# Substitutions in a minibinder against an alphaproteobacterial phosphohydrolase

The target is a phosphohydrolase from Alphaproteobacteria.

Target sequence: MTHDDLVEAYSAPGRHYHDLRHVQDCLGWLDRVADLSVRDREILTLAIWWHDVVYDPTRPDNEEQSALLAERHVVAGLRDEVGRLIRLTRTHNVAPDDRLGALLVSIDLAILGADEASYDAYADAIRREYAHVPDEAYRAGRAAVLERFANRPVIYPDADFAAALDRQARANLARELRAHALLR

Starting design, a 90-residue minibinder: GLREFFRRLEEFIDILRRLDLSEAEFGRLERFVRRFGAFVEESLGAPDFEERARAFLQMPYIAFGEPAERYPEELGLFRDLLEFAIRLSR

In silico complex, binder last:
């Protein structure tokens, strides 16, 4: 699977948030991270490119399938760490001493701390990716997902991301949750 | 009928209450289940009820999160509650 094949995958119909722009935004965040070895930067770059390469909103195993696909195409010296990092994007739970995991998870969740207009566009794009789900089930499931993040004492396991984004992320989550609460 | 459905819904919530969940985890799971209950009460007679009900199974794995990994059998009972509602609609 070539780079052009990855770009094509992220350009597929039905990808409104989990598309090439999401990958490019994640790479932009990685570019701002200082003090990474060449090897660690390559690992994170690969993990970003592959982490949503398989995306079907009707399936529960997208992260595992993305990791398996990456492991088939990434060079042997890097594939185990790339696959491990991709799998962390399923739960966003990172061990305290896992620096690369903290960075990848924080980058993946950076959109939560975006300005209101960017957050609302993201939320609308997610609704469109789940267009097949009726409103009542979507709102119930979306609210539960947002509560998982809002209830975490730490949203961003990387401290610099937390310092920059935590307050806005919590404001965005609360705002969307209030919108869903009208349907209790 | 609906009375029996809500009795089973409360039983399921009682099962969740007995699990070793944080207050936040239990509250989140209870709210999801009660949203399903409200949907059933409002929509049981609709011609598209079954399709709409099954859509709640598309969201619970993401919605339940880590508790589903710790208590897969207990949280899996949500499917039984949902299937009961679908049988009522037939």
């Amino acid at each position: 699977m070539t780079h052009d094949d990855l770009v094509e995958a992220y350009s597929a119909p039905g990808r409104h948030y989990h598309d090439l722009r999401h990958v490019q935004d994640c790479l932009g965040w990685l570019d701002r991270v200082a003090d990474l070895s060449v090897r660690d930067r390559e690992i994170l770059t690969l993990a970003i490119w592959w982490h949503d390469v398989v995306y079907d909103p009707t399936r529960p195993d997208n992260e595992e399938q993305s990791a398996l696909l990456a492991e088939r195409h990434v060079v042997a010296g890097l594939r185990d760490e790339v696959g491990r990092l991709i799998r962390l994007t399923r739960t966003h739970n990172v061990a305290p001493d896992d620096r690369l995991g903290a960075l990848l998870v924080s980058i993946d969740l950076a959109i939560l701390g975006a300005d209101e207009a960017s957050y609302d566009a993201y939320a609308d794009a997610i609704r469109r990716e789940y267009a097949h789900v009726p409103d009542e089930a979507y709102r119930a499931g979306r609210a539960a997902v947002l509560e998982r993040f809002a209830n975490r004492p730490v949203i961003y396991p990387d401290a610099d991301f937390a310092a920059a984004l935590d307050r806005q992320a919590r404001a965005n989550l609360a705002r969307e949750l209030r919108a869903h609460a009208l349907l209790r | 009928g609906l009375r029996e459905f809500f009795r089973r819904l409360e039983e399921f919530i009682d099962i969740l209450r007995r699990l070793d969940l944080s207050e936040a985890e239990f509250g989140r799971l209870e709210r999801f289940v009660r949203r399903f209950g409200a949907f059933v009460e409002e929509s049981l007679g609709a011609p598209d009820f079954e399709e709409r009900a099954r859509a709640f199974l598309q969201m619970p794995y993401i919605a339940f999160g880590e508790p589903a990994e710790r208590y897969p059998e207990e949280l899996g009972l949500f499917r039984d509650l949902l299937e009961f509602a679908i049988r009522l609609s037939r």

All structures and binding effects here are computed predictions that await experimental testing.

## The edges of the interface and helix 2

The first design combines Ala55Tyr and Glu66Asp, and it underperforms the starting reference in silico. In binder helix 3, Ala55 touches the target's Pro134, while tyrosine also reaches Val133 and hydrogen bonds to the His132 backbone. In helix 4, the shorter Asp66 loses the hydrogen bond to target Asn93. The added contacts bring no net benefit, and neither substitution is kept.

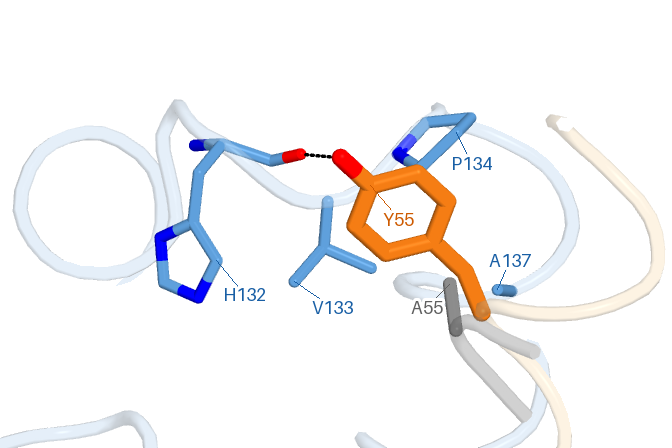
Ala55Tyr beside target His132, Val133 and Pro134, with the old side chain in gray, the new one in orange and target residues in blue. Dashes in these pictures mark polar contacts in a single prediction; the discussion ignores those that don't recur across predictions.

With Arg28Phe and Glu69Leu, the design is far less likely to bind, by the model. In the reference, Arg28 of helix 2 lies against target Ala144, Glu147 and Arg148, and Glu69 of helix 4 forms a salt bridge with target Arg90. The variant cannot be placed reliably, perhaps because hydrophobic groups suit these charged surroundings poorly.

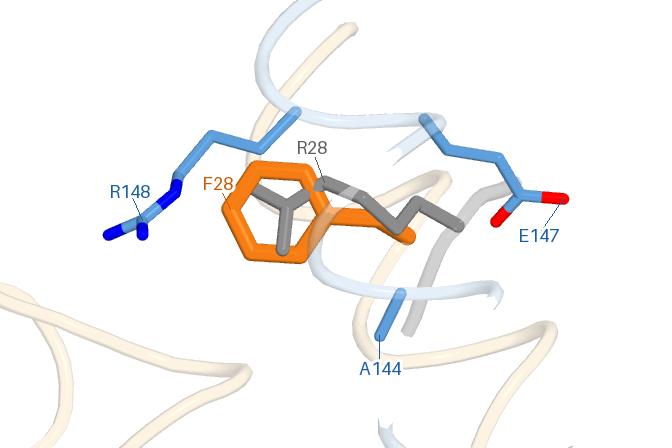
Arg28Phe near target Ala144, Glu147 and Arg148.

A design carrying Phe32Ala, Phe56Trp and Glu66Ala underperforms by a wide margin in silico. The two phenylalanines cover the target's Glu136, Ala137, Ala140 and Gly141, and Glu66 bonds to its Asn93. The alanines remove a ring and a hydrogen-bonding group, but with no dependable binding mode the three effects cannot be separated.

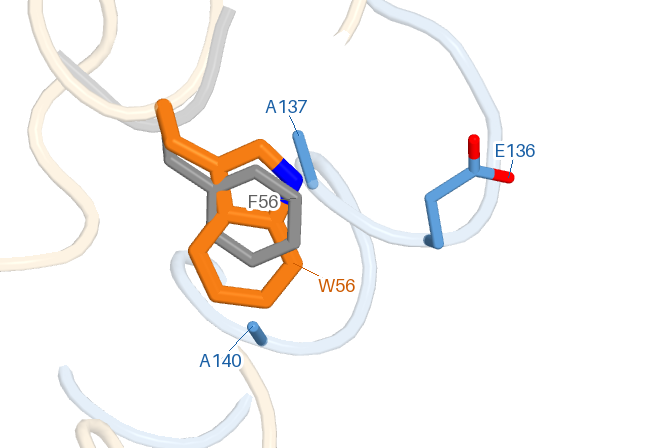
Phe56Trp with target Glu136, Ala137 and Ala140, the variant overlaid on the earlier pose.

Arg35Ser alone makes binding less likely, by the model. The long arginine of helix 2 rests on target Ala140, which serine only grazes, and binder Phe56 loses hold of the same alanine. Reach probably matters here, and the starting design remains the reference.

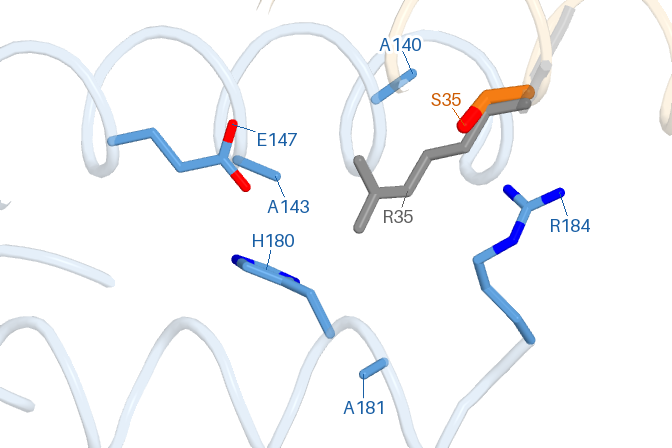
Arg35Ser near target Ala140, Glu147 and Arg184.

## The junction of helices 3 and 4

The design with Gln58Leu, Gly65Pro and Glu66Asp outperforms the reference in silico. Gly65 merely brushes target Arg148, whereas proline sits against Arg90, Thr91 and Arg148 and makes a backbone hydrogen bond to Arg90. Asp66 keeps the bond to target Asn93 and adds contact with Thr91, while position 58 remains marginal.

Proline may fill space and stiffen the start of helix 4, although its contribution is not isolated. Aspartate also appears in the first design, so its value may depend on its neighbors. All three substitutions enter the new reference.

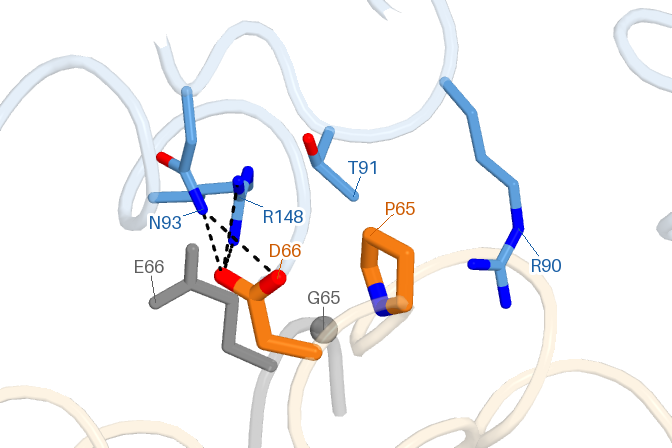
Gly65Pro and Glu66Asp with target Arg90, Thr91, Asn93 and Arg148.

## The faces of helices 2 and 3

Adding Glu25Gln, Arg35Gln and Phe56Tyr leaves the design much less likely to bind, by the model. The binder adopts a different pose. Arg35's contact with target Ala140 and salt bridge with Glu147 give way to glutamine contacts with target Asp31 and Arg41, and Tyr56 leaves the patch that phenylalanine covers. Position 25 has no stable contact in either form, which points tentatively to the other two substitutions.

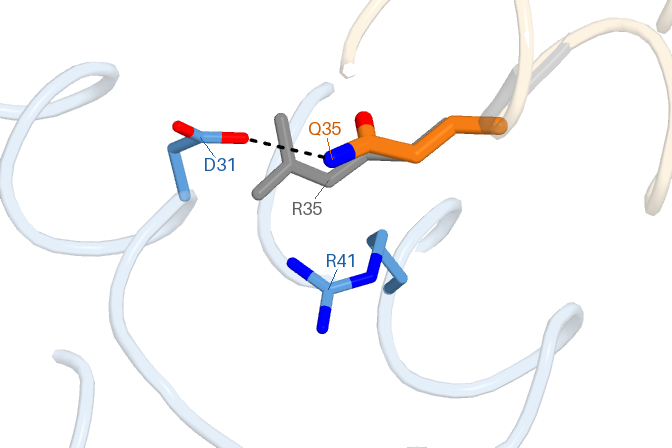
Arg35Gln with target Asp31 and Arg41, the old binder overlaid on the new pose.

On its own, Phe32Leu underperforms severely in silico. Phe32 lies on target Ala140, and the leucine variant has no trustworthy placement. Hydrophobicity alone seems insufficient: a broad, flat ring probably covers this small residue better than a branched chain does.

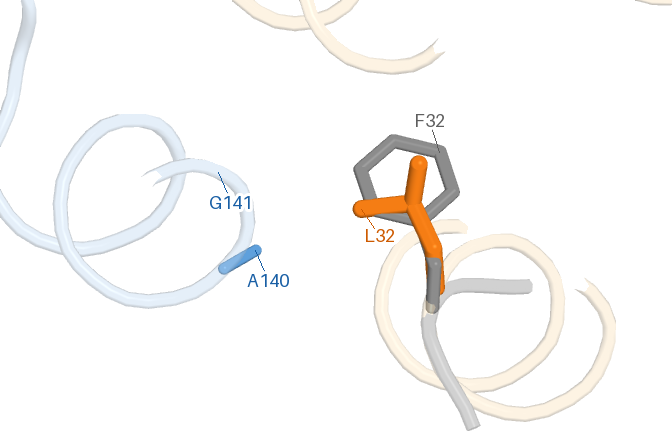
Phe32Leu facing target Ala140 and Gly141.

Met59Lys with Ala63Met is also far less likely to bind, by the model, and yields no reliable complex. In helix 3, Met59 contacts target Val133, while Ala63 sits just off target Gly141, Ala144 and Val145. Lysine may put a charge in a nonpolar spot, and methionine may crowd the approach to the target helix.

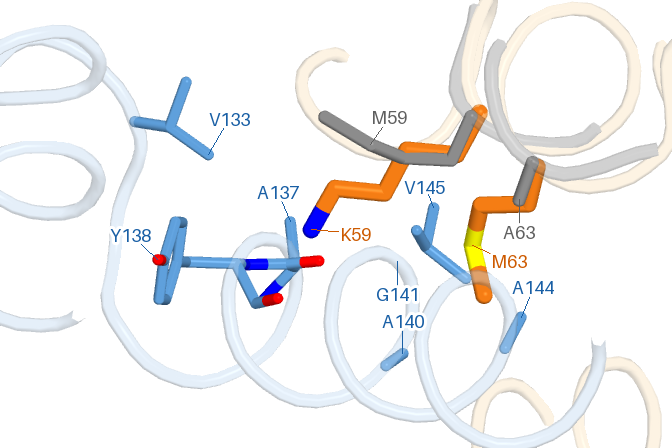
Ala63Met and Met59Lys near target Val133, Gly141, Ala144 and Val145, the variant overlaid on the earlier pose.

The combination of Phe39Lys, Glu42Gln and Ala63Gln underperforms heavily in silico, and its position on the target is uncertain. It removes the ring that leans on target Glu136, while binder Glu42 has no lasting contact to lose. Both designs that enlarge Ala63 fare badly, consistent with limited room, though each carries other changes. The reference stands.

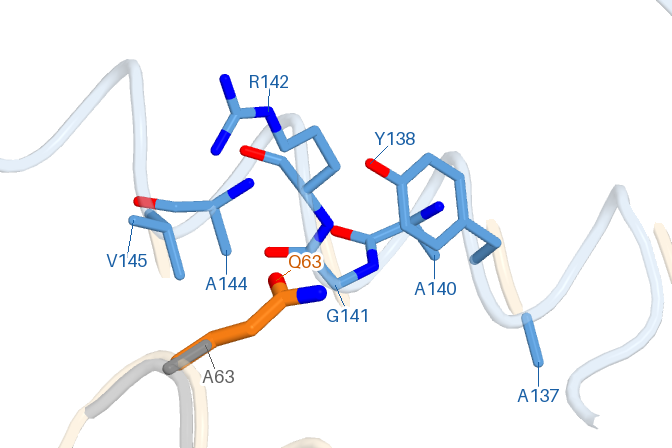
Ala63Gln near target Ala140, Gly141, Ala144 and Val145, the variant overlaid on the earlier pose.

With Ala38Arg and Phe56Trp, binding becomes more likely, by the model. Position 38 in helix 2 stays clear of the target. Tryptophan meets the same target residues as phenylalanine, Glu136, Ala137 and Ala140, and its larger ring may cover them more fully. Binder Asp66 and Glu69 lose their polar contacts in this prediction, so the contacts explain the gain only partly.

Both substitutions join the reference. Since tryptophan is tolerated here, its earlier poor showing more plausibly reflects the accompanying Phe32Ala or Glu66Ala.

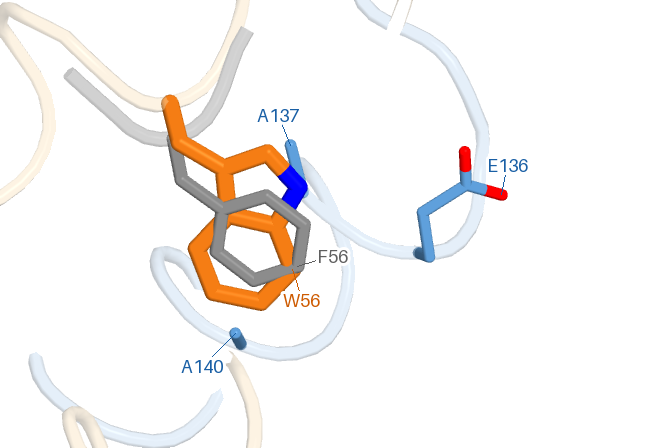
Phe56Trp against target Glu136, Ala137 and Ala140.

## Helix 4 and the loop-facing side of helix 3

The single substitution Pro67Ala outperforms the reference in silico and is carried forward. Neither residue holds a contact with the target, so the effect is presumably indirect, perhaps because alanine lets the first turn of helix 4 settle differently. Elsewhere, binder Arg28 gains a hydrogen bond to the backbone of target Ala144 while nearing the like-charged Arg148, and Leu58 engages target Thr58. Binder Ile62 and Ala63 lose touch with target Pro60 and Gly141, respectively.

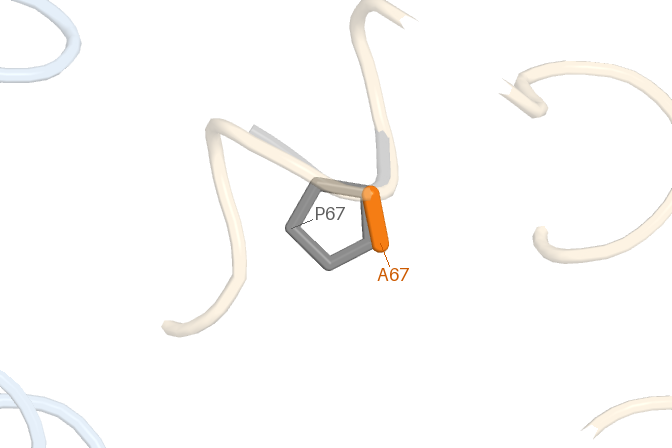
Pro67Ala, with no target residue close enough to be drawn.

Leu58Ala together with Ala68Glu is less likely to bind, by the model. Leu58 now lies along the target loop of Thr58, Arg59 and Pro60, which alanine is too short to reach. Glu68 forms no salt bridge with nearby target Arg90. Binder Asp66, which in the reference again bonds to target Asn93 and also pairs with Arg148, loses both links.

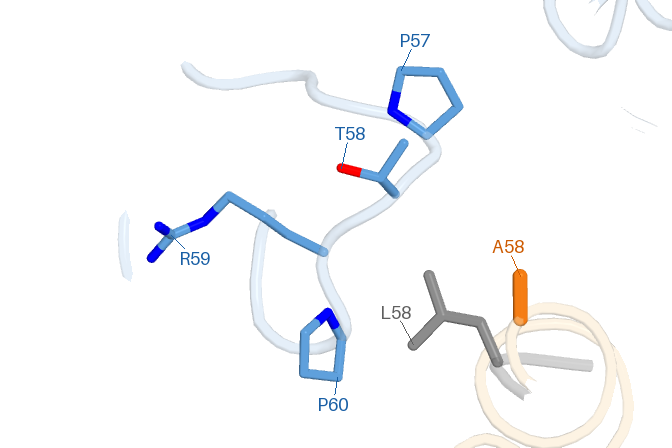
Leu58Ala beside target Pro57, Thr58, Arg59 and Pro60.

A design with Trp56Glu, Leu58Trp and Met59Tyr greatly underperforms in silico, with no credible docked arrangement. Glutamate replaces a large ring with a negative charge next to target Glu136. The new aromatics may be too bulky where leucine meets the target loop and methionine meets target Val133 and Gly141. Any of these could account for the loss.

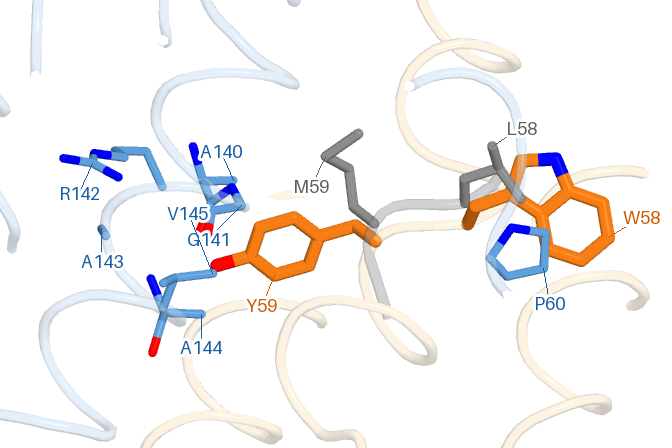
Met59Tyr and Leu58Trp near target Pro60, Gly141 and Ala144, the variant overlaid on the earlier pose.

## Charged contacts and the central patch

Arg52Lys, Tyr61Phe and Asp66Lys together make binding far less likely, by the model. The two helix 3 changes preserve their contacts: Lys52 still touches target Pro134 and pairs with Glu136, and Phe61 still meets target Pro60. Lys66 touches target Thr91 but gives up the Asn93 hydrogen bond and the Arg148 salt bridge. Charge reversal beside an arginine is the likeliest cause, though it is not tested alone.

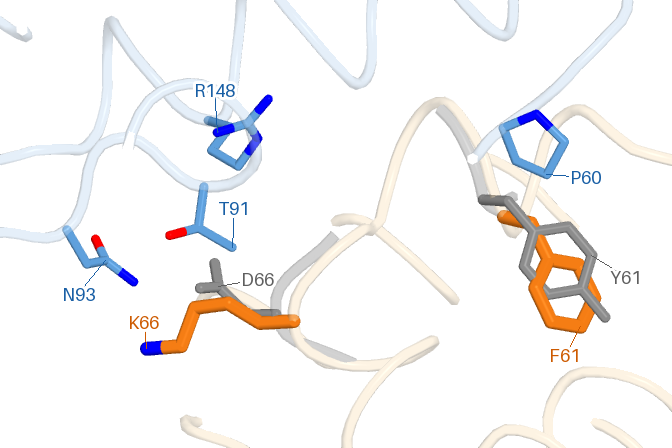
Asp66Lys and Tyr61Phe with target Pro60, Thr91, Asn93 and Arg148.

Trp56Ile by itself underperforms markedly in silico. Isoleucine touches target Pro134 and Ala137 but no longer covers Glu136 or Ala140. Binder Phe39 also loses target Glu136, and binder Glu42 comes close to that like charge. As at position 32, a branched aliphatic chain appears to be a poor replacement for a ring.

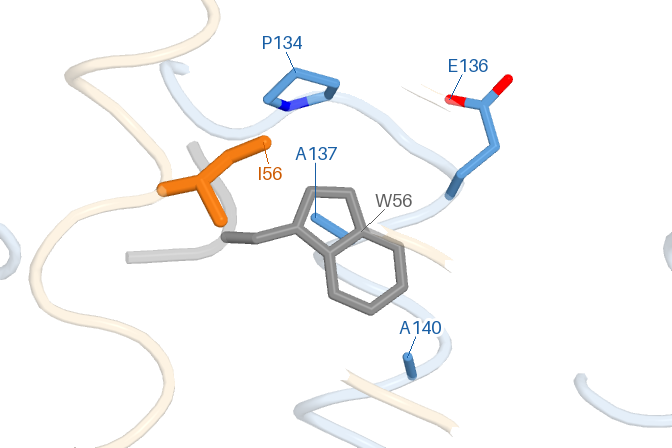
Trp56Ile near target Pro134, Glu136, Ala137 and Ala140.

The design bearing Arg31Tyr, Arg52His and Ala68Glu is much less likely to bind, by the model. Tyr31 in helix 2 trades a salt bridge with target Glu147 for a hydrogen bond to Arg184. His52 keeps target Pro134 but loses the bridge to Glu136, and Glu68 again finds no partner. Binder Arg35 picks up target Glu136, which apparently does not make up for the lost pairs.

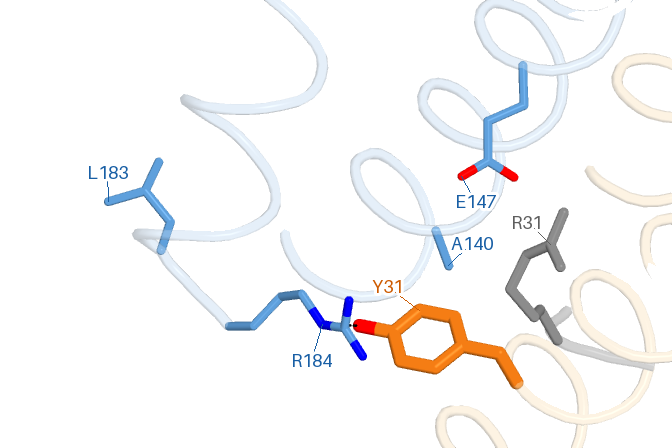
Arg31Tyr with target Ala140, Glu147, Leu183 and Arg184.

With Ala55Arg, Phe64Gly and Ala68Gly, the design falls far short of the reference in silico and has no well-defined placement. Arginine adds bulk where alanine fits against target Pro134, and Gly64 removes a ring that touches target Ala144. Two new glycines may also loosen the binder's loop and the following helix 4.

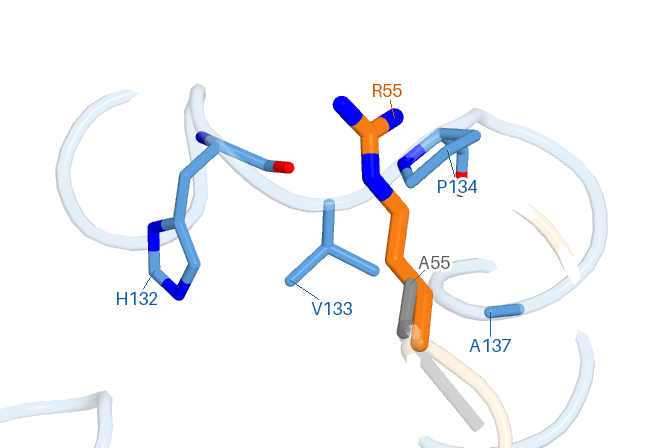
Ala55Arg near target His132, Val133 and Pro134, the variant overlaid on the earlier pose.

## What the predictions favor

The best design overall is the last reference, carrying Ala38Arg, Phe56Trp, Gln58Leu, Gly65Pro, Glu66Asp and Pro67Ala. It far outperforms the starting design in silico, and its interface is predicted with confidence.

Final sequence: GLREFFRRLEEFIDILRRLDLSEAEFGRLERFVRRFGRFVEESLGAPDFEERARAWLLMPYIAFPDAAERYPEELGLFRDLLEFAIRLSR

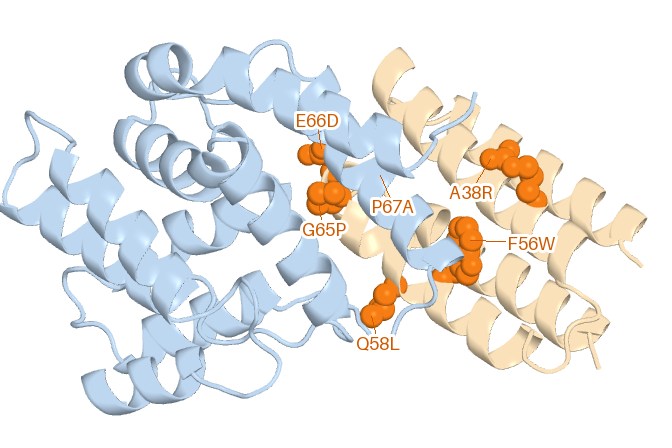
The final complex, with the target in pale blue, the binder in pale orange and side chains that differ from the start as orange spheres.

The predictions favor broad aromatic side chains over the small residues of the target helix around Ala137 and Ala140. Binder Phe32 and Trp56 have the clearest support, since a single aliphatic replacement of either is very costly, and the long Arg35 is preferred to serine. Evidence from combined substitutions suggests keeping Phe39 and Phe64, small residues at 55 and 63, and medium-sized nonpolar chains at 58 and 59.

Around this core, the favored design matches the target's charges: binder Arg31 with Glu147, Arg52 with Glu136, Asp66 with Arg148 and Asn93, and Glu69 with Arg90. Binder Arg28 bonds to the target's Ala144 backbone, and helix 4 fares best with proline at 65 and alanine at 67. The predictions argue against shrinking the central rings and, less directly, against crowding position 63, removing or reversing the paired charges, and adding glycines near the start of helix 4.